# Reshaping a minibinder against the DNA mimic protein DMP19

The target is a bacterial protein annotated as containing the C-terminal domain of the DNA mimic DMP19, and the sequence used here may cover just one domain.

Target sequence: MDAALARTLVEALQAEVNNGGFEQFFFNSAGDRTRETIEALSAIGAHHTASIVRRAAAKFPGGLPPEDHFARQRLLLDRVSPDSDAFSEEDAAFLEHREDLEALVSKYAG

Starting 80-residue minibinder: MLEKVDALSEEILAKIKKIQKENGQITAAEFVDLMEEFDAGVQALVKIDPARAPAILALRDARTYQLHQHVVQKRKENPQ

Modelled complex:
């Protein structure tokens, strides 16, 4: 995976989840590229974080959030997280910051 | 141009509040239809000023999430 793309995807994930959790990530444009974001995390060696994102994504029908922004928002609000609390465990796990994503991205970028 | 994004957002908020007043709540389908309406207005601004598209779209995301937070908070205040 291109190093600049990996940095962009990982930084967007961090910005969204650190501010409003996975609900915010899937609600906003960063969620359009959820599959690529998981690929970026795996590419930089962030396997624990990749597993967290996979678990959150798997809560969508079909096992992955739609890439279409409004289709994803509709599923999110209507079915996946109607009470705005579907991702409590994944948010907590992500916010432990067990993996230093900035360091992993920098090492991957060379 | 970013002021125009904020103006569109305020128009959408007014529609949300009207629905909430009339129906007690806004449904996910109604909310997302308004998000599509907001995005259509934002895309028109992107066409006018494509060099600023990243900033315009970032502001769109921020404003739509604020609108969502308003809806979530109103549901907590009036849970039915």
């Amino acid at each position: 995976m291109d190093a600049a793309l990996a940095r962009t995807l990982v930084e967007a994930l961090q910005a969204e989840v650190n501010n409003g959790g996975f609900e915010q990530f899937f609600f906003n444009s960063a969620g359009d590229r959820t599959r690529e974001t998981i690929e970026a995390l795996s590419a930089i060696g962030a396997h624990h974080t990749a597993s967290i994102v996979r678990r959150a994504a798997a809560k969508f029908p079909g096992g992955l959030p739609p890439e279409d922004h409004f289709a994803r928002q509709r599923l999110l609000l209507d079915r996946v997280s109607p009470d705005s609390d579907a991702f409590s465990e994944e948010d907590a796990a992500f916010l432990e910051h067990r993996e230093d994503l900035e360091a992993l991205v920098s090492k991957y970028a060379g | 141009m970013l002021e125009k994004v904020d103006a569109l957002s305020e128009e959408i908020l007014a529609k949300i509040k009207k629905i909430q007043k009339e129906n007690g709540q806004i449904t996910a389908a109604e909310f997302v239809d308004l998000m599509e309406e907001f995005d259509a207005g934002v895309q028109a601004l992107v066409k006018i000023d494509p060099a600023r598209a990243p900033a315009i779209l970032a502001l769109r995301d921020a404003r739509t999430y604020q609108l969502h937070q308003h809806v979530v908070q109103k549901r907590k205040e009036n849970p039915q």

The site is mostly helical and has two parts. One centers on target Phe27, among the polar Glu16, Glu23, Gln24, Asn28 and Ser29, and mainly faces binder helix 3. The other includes target Phe70, Gln73, Arg74, Leu77 and Asp78, and faces binder helix 2.

All structures and binding outcomes here are predicted computationally, not measured. Each round mutates the working design, the best one so far, and is judged against it.

## Round 1: Glutamate 36 to phenylalanine, valine 72 to leucine

Changing binder glutamate 36 to phenylalanine and valine 72 to leucine is strongly disfavored by the calculation. The new side chains keep the old partners, target Phe70 and Ser84 respectively. However, binder Asp33 loses its salt bridge to target Arg74, and binder Ala28 leaves target Asp78. The added bulk may unsettle helix 2, though neither mutation can be blamed alone. Both are dropped.

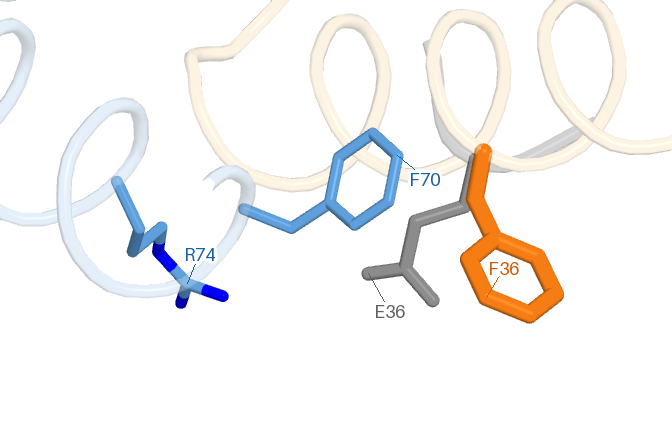
Glutamate 36 to phenylalanine, with the old side chain in gray, the new one in orange, and target Phe70 and Arg74 in blue. Only one of the repeated predictions is pictured each time, with dashes for its possible hydrogen bonds; the text goes by what most predictions agree on, which may be fewer bonds.

## Round 2: Alanine 28 to glycine

On mutating alanine 28 to glycine, computed binding goes down sharply. The alanine methyl, on helix 2, rests against target Leu77 and Asp78, whereas glycine only grazes Asp78. Lost packing is the likely cost, and a new contact between binder His68 and target Leu77 does not repay it. Alanine stays.

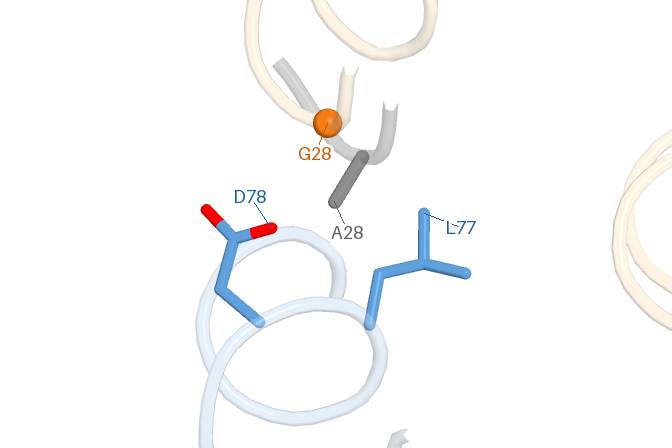
Alanine 28 to glycine, beside target Leu77 and Asp78.

## Round 3: Phenylalanine 31 to tryptophan, glutamate 36 to isoleucine

Together, phenylalanine 31 to tryptophan and glutamate 36 to isoleucine are predicted to impair binding. The tryptophan retains target Phe27 and Leu77 and adds a hydrogen bond to Gln73, while the isoleucine still meets target Phe70. But binder Val32 loses target Phe70 and Gln73, and binder Ala28 loses target Asp78, suggesting that the pair displaces its neighbors. Neither is kept.

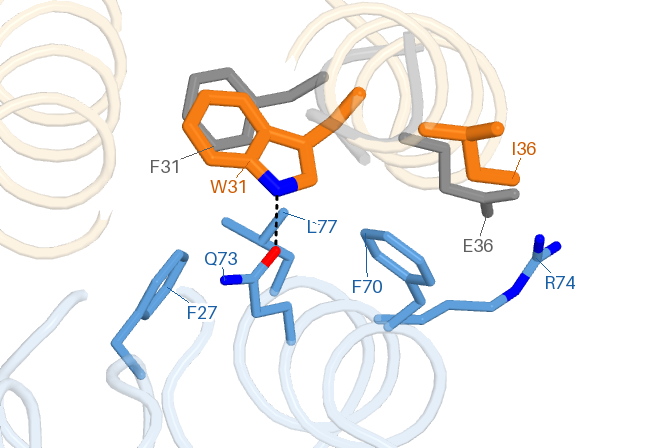
Phenylalanine 31 to tryptophan and glutamate 36 to isoleucine, with target Phe27, Phe70, Gln73 and Leu77.

## Round 4: Alanine 28 to methionine

Alanine 28 to methionine is predicted to be very damaging. Methionine keeps target Leu77 and trades Asp78 for Arg74, while binder Val32 and Val72 come away from target Gln73 and Ser84, respectively. The long side chain probably needs more room than this spot offers, and the working design retains alanine.

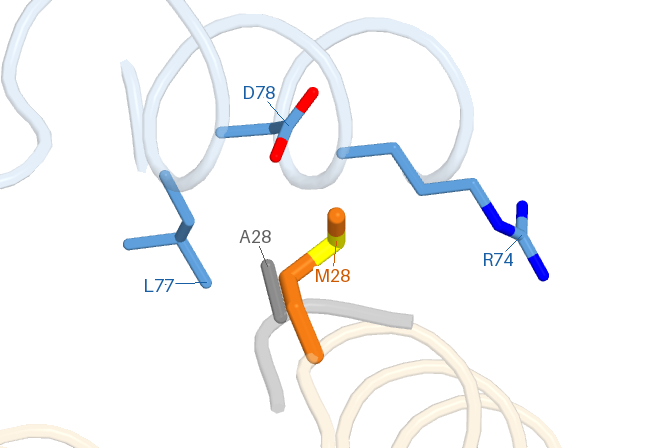
Alanine 28 to methionine, against target Arg74, Leu77 and Asp78.

## Round 5: Histidine 68 to arginine

Histidine 68 to arginine, on helix 3, is heavily disfavored by the calculation. Histidine hydrogen-bonds to target Glu23 and lies against Phe27. Arginine makes a salt bridge to that glutamate, touches target Phe27 and Leu77, and hydrogen-bonds to the backbone of target Ser81. Binder Met35 does lose target Phe70, but the contacts hardly explain so large a penalty. Histidine remains.

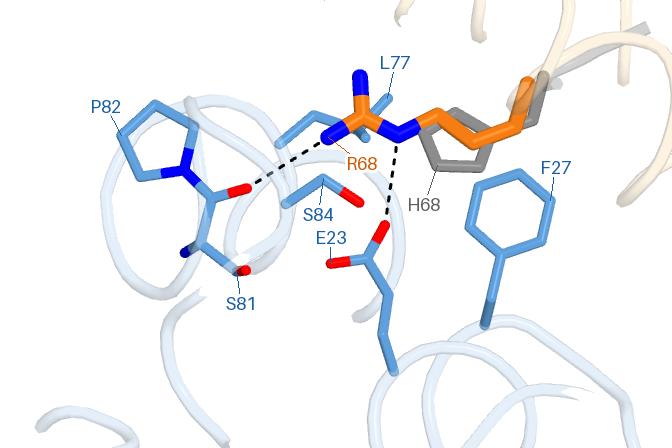
Histidine 68 to arginine, among target Glu23, Phe27, Leu77 and Ser81.

## Round 6: Aspartate 61 to threonine, threonine 64 to tryptophan

Combining aspartate 61 to threonine with threonine 64 to tryptophan is computed to be highly unfavorable. Position 61 keeps target Asn28 but gives up its hydrogen bonds to the backbone and side chain of target Ser29. Position 64 now reaches beyond target Phe27 to His69 and Phe70, while binder Met35 loses Phe70. Missing hydrogen bonds, crowding or both could be responsible, and the pair is discarded.

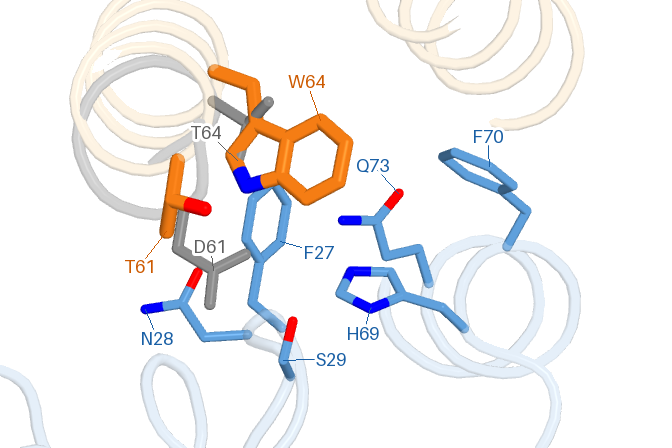
Aspartate 61 to threonine and threonine 64 to tryptophan, with target Phe27, Asn28, Ser29, His69 and Phe70.

## Round 7: Alanine 29 to glycine

Alanine 29 to glycine is predicted to be tolerated, with essentially no change. This helix 2 alanine only brushes target Arg74, and glycine has no stable partner, so there seems little to lose. The working design keeps alanine.

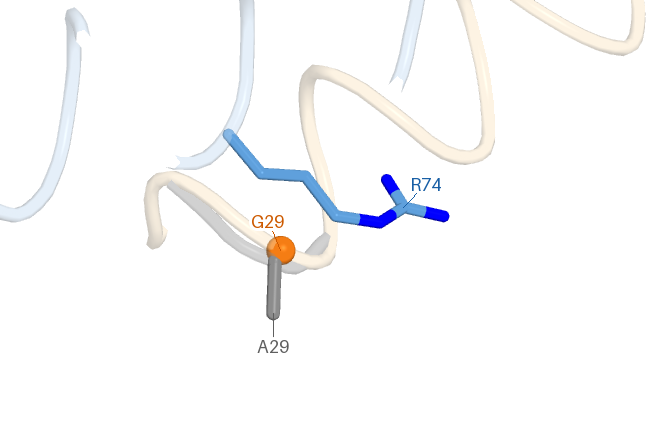
Alanine 29 to glycine, near target Arg74.

## Round 8: Alanine 29 to tryptophan

With alanine 29 to tryptophan, computed binding goes up. A glancing contact with target Arg74 becomes real packing. A broad, electron-rich indole is a good partner for a positively charged arginine, which plausibly accounts for the gain. Trp29 enters the working design.

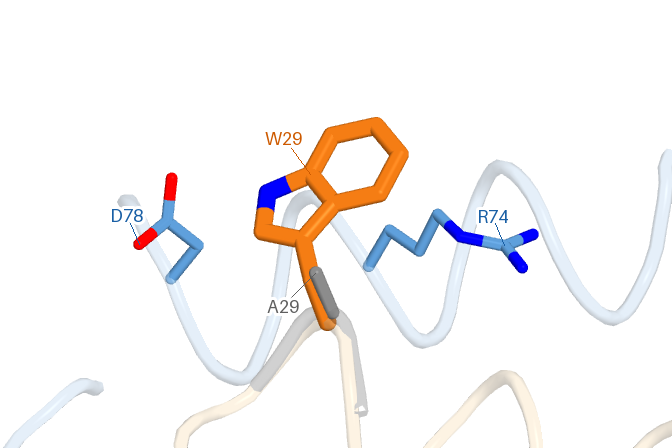
Alanine 29 to tryptophan, beside target Arg74 and Asp78.

## Round 9: Alanine 28 to methionine

Retried next to binder Trp29, alanine 28 to methionine is again strongly disfavored by the calculation. Methionine now adds target Arg74 while keeping both Leu77 and Asp78. Yet binder Val32 again loses target Gln73, and binder Arg60 loses its hydrogen bond to target Ser29. Bulk here appears to disturb the fit elsewhere, so alanine stays.

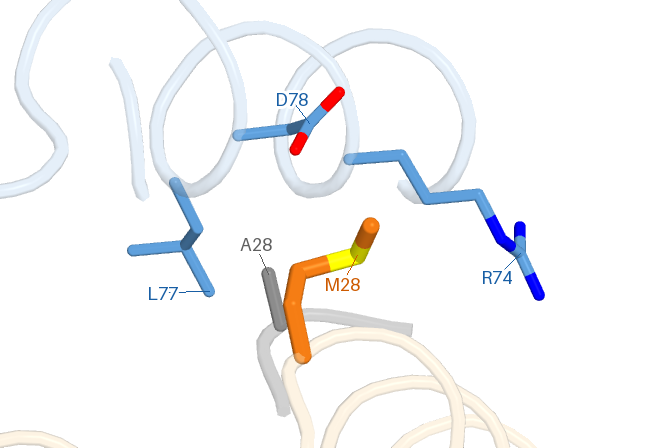
Alanine 28 to methionine, with target Arg74, Leu77 and Asp78.

## Round 10: Aspartate 61 to histidine

Aspartate 61 to histidine is predicted to impair binding severely. Despite the like charge of target Glu16 nearby, the aspartate fits against target Asn28 and hydrogen-bonds to Ser29. Histidine cannot be placed reliably, so its contacts are unknown. As in round 6, the Ser29 bonds may be what matters, and aspartate is retained.

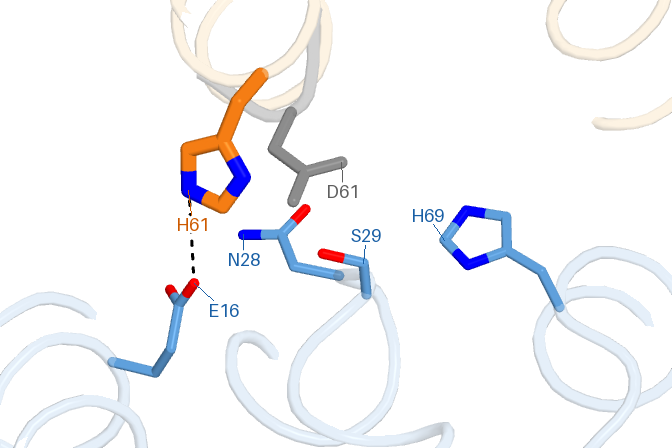
Aspartate 61 to histidine, near target Glu16, Asn28 and Ser29.

## Round 11: Tryptophan 29 to glutamate

Mutating tryptophan 29 to glutamate sends computed binding far down. Although opposite in charge to target Arg74, glutamate scarcely reaches it. The salt bridges that binder Asp33 and Glu36 make to that arginine in the working design also disappear, as does the contact of binder Ala28 with target Asp78. The tryptophan may help hold the arginine in place, and it stays.

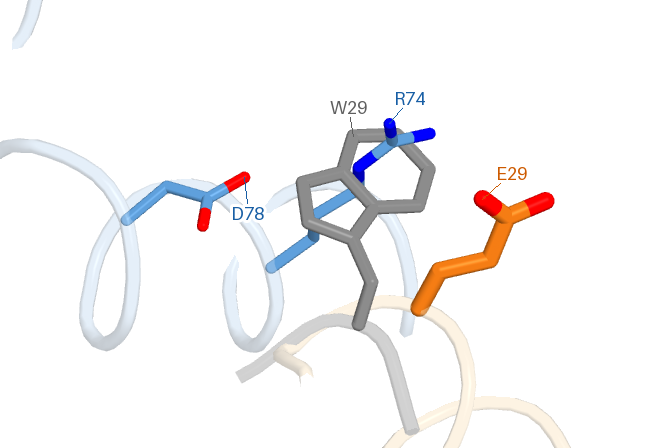
Tryptophan 29 to glutamate, beside target Arg74 and Asp78.

## Round 12: Tyrosine 65 to phenylalanine

Tyrosine 65 to phenylalanine, on helix 3, is predicted to be advantageous. Both rings lie against target Gln24 and Phe27, so the hydroxyl looks dispensable, but the contacts do not show why removing it helps. Phe65 is carried forward.

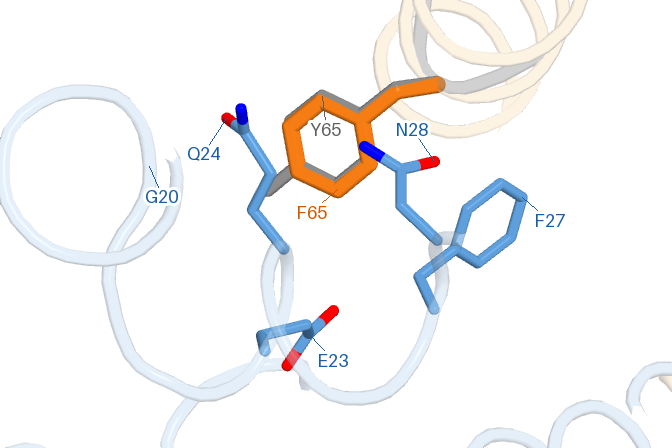
Tyrosine 65 to phenylalanine, with target Glu23, Gln24 and Phe27.

## Round 13: Phenylalanine 65 to histidine

Phenylalanine 65 to histidine is computed to be very unfavorable. Packing against target Gln24 and Phe27 gives way to a hydrogen bond with Gln24. Binder His68 and Arg75 gain contacts with target Glu23 and Leu77, respectively, while binder Met35 and Arg60 lose target Phe70 and Ser29. The smaller, more polar ring probably covers this patch poorly, and phenylalanine is kept.

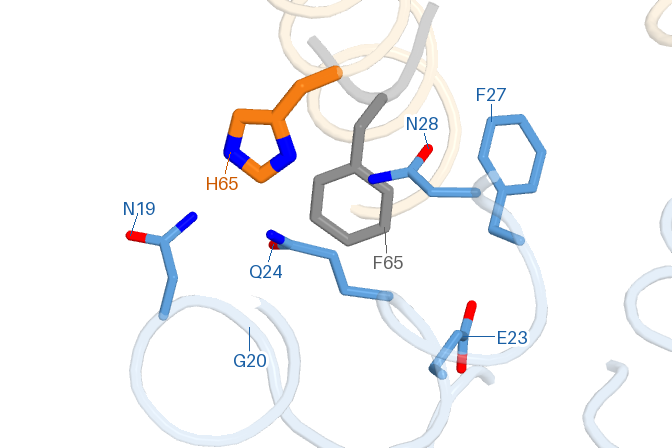
Phenylalanine 65 to histidine, among target Glu23, Gln24 and Phe27.

## Round 14: Aspartate 39 to serine

Aspartate 39 to serine, on helix 2, is a mutation the calculation disfavors. Either residue touches target Phe70, but with serine, binder Met35 no longer does. The shorter side chain may support the packing around that ring less well. Aspartate remains.

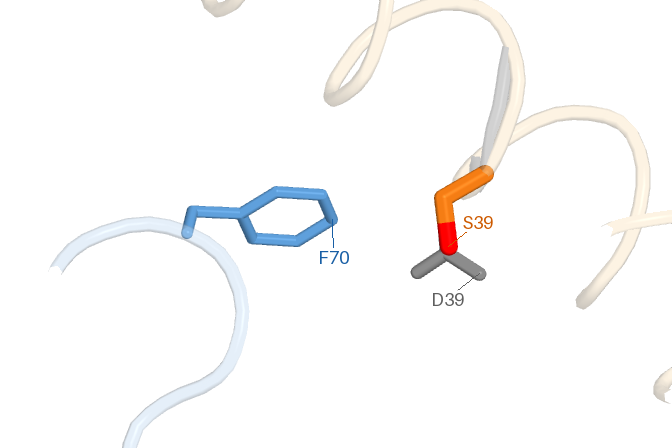
Aspartate 39 to serine, next to target Phe70.

## Round 15: Tryptophan 29 to asparagine, threonine 64 to glycine

Made together, tryptophan 29 to asparagine and threonine 64 to glycine are predicted to improve binding. Asparagine replaces packing against target Arg74 with hydrogen bonding to it, involving both side chain and backbone. Glycine largely gives up the threonine's contact with target Phe27. The new hydrogen bonds are a tempting explanation, but neither mutation is tested alone. Both join the working design.

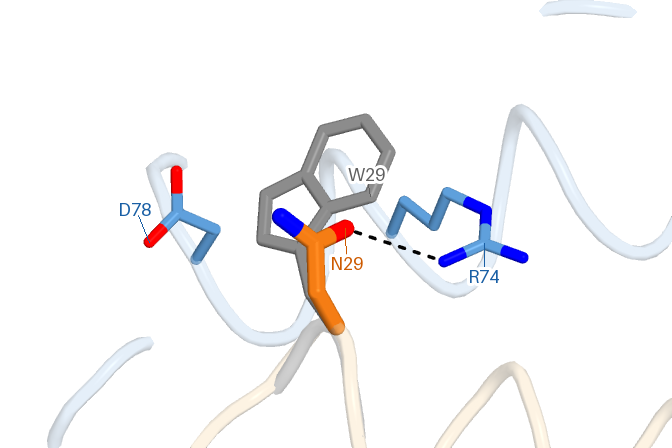
Tryptophan 29 to asparagine, with target Arg74 and Asp78.

## Round 16: Phenylalanine 65 to tyrosine

Reverting phenylalanine 65 to tyrosine leaves computed binding about level. Both rings now cover target Glu23, Gln24 and Phe27. The preference seen in round 12 therefore seems to depend on context, with the ring mattering more than the hydroxyl. Phenylalanine stays.

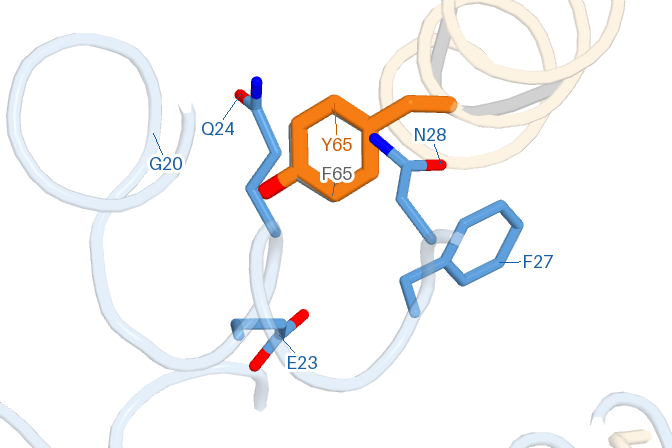
Phenylalanine 65 to tyrosine, against target Glu23, Gln24 and Phe27.

## Round 17: Aspartate 39 to asparagine, arginine 60 to lysine

Aspartate 39 to asparagine with arginine 60 to lysine is predicted to be tolerated, without clear gain. Asparagine preserves the contact with target Phe70, while lysine drops the hydrogen bond to target Ser29 and merely skims His69. Unless the effects cancel, neither that bond nor the charge at 39 appears essential. The pair is not adopted.

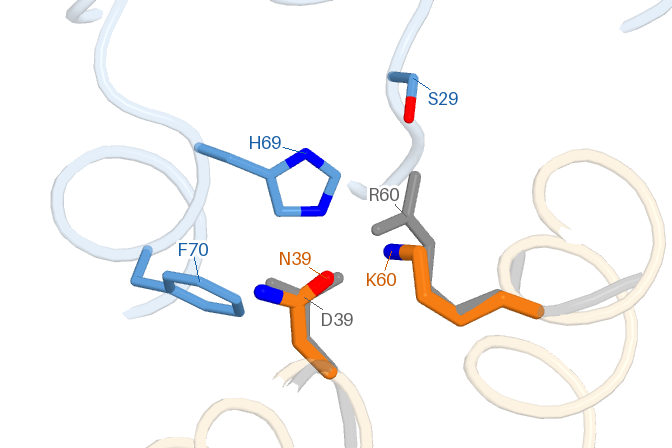
Aspartate 39 to asparagine and arginine 60 to lysine, with target Ser29, His69 and Phe70.

## Round 18: Aspartate 39 to arginine

When aspartate 39 is changed to arginine, computed binding goes down. The arginine keeps target Phe70 and adds packing and a hydrogen bond with target His69, so the contacts do not account for the decline. Alongside serine and asparagine, it suggests a preference for an aspartate-sized residue. Aspartate is retained.

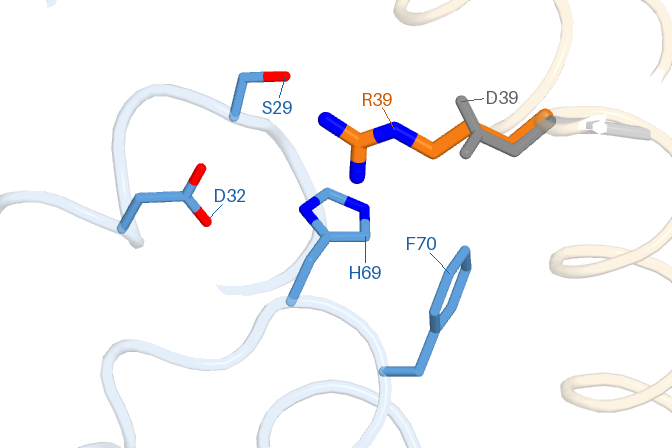
Aspartate 39 to arginine, near target His69 and Phe70.

## The final design

The best design is the one from round 15, and the calculation favors it strongly over the start. Its net mutations are alanine 29 to asparagine, threonine 64 to glycine and tyrosine 65 to phenylalanine, and its interface is predicted with confidence.

Final sequence: MLEKVDALSEEILAKIKKIQKENGQITANEFVDLMEEFDAGVQALVKIDPARAPAILALRDARGFQLHQHVVQKRKENPQ

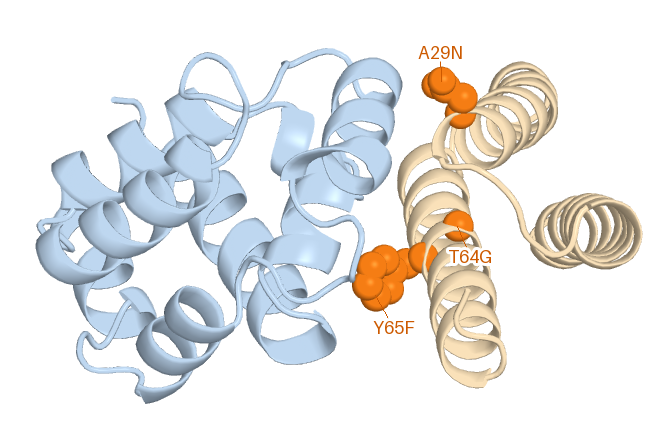
The final complex, with the target in pale blue, the binder in pale orange, and side chains that differ from the start as orange spheres.

## What this target wants from a binder

The predictions favor nonpolar cover for target Phe27, Phe70 and Leu77, supplied largely by binder Phe31, Val32, Met35 and Phe65. Position 65 does best with phenylalanine or, in the final context, tyrosine. Position 28 needs a close fit against target Leu77 and Asp78, where alanine is much preferred to glycine or methionine.

Around this core, the favored polar contacts are specific. Target Arg74 takes salt bridges from binder Asp33 and Glu36, plus a direct partner at position 29, either tryptophan or asparagine (the latter tested only with Gly64). On helix 3, the calculation prefers Asp61 facing target Ser29 and His68 facing target Glu23. Binder position 39 appears to suit aspartate or the similarly sized asparagine.

The predictions argue against glutamate at binder position 29, serine or arginine at 39, histidine at 61 or 65, and arginine at 68. Larger aromatics at 31, 36 and 64 are also disfavored, though each is seen only with a second mutation. Several disfavored mutations gain contacts of their own while other residues lose theirs, so a new side chain is best judged by what happens across the whole interface.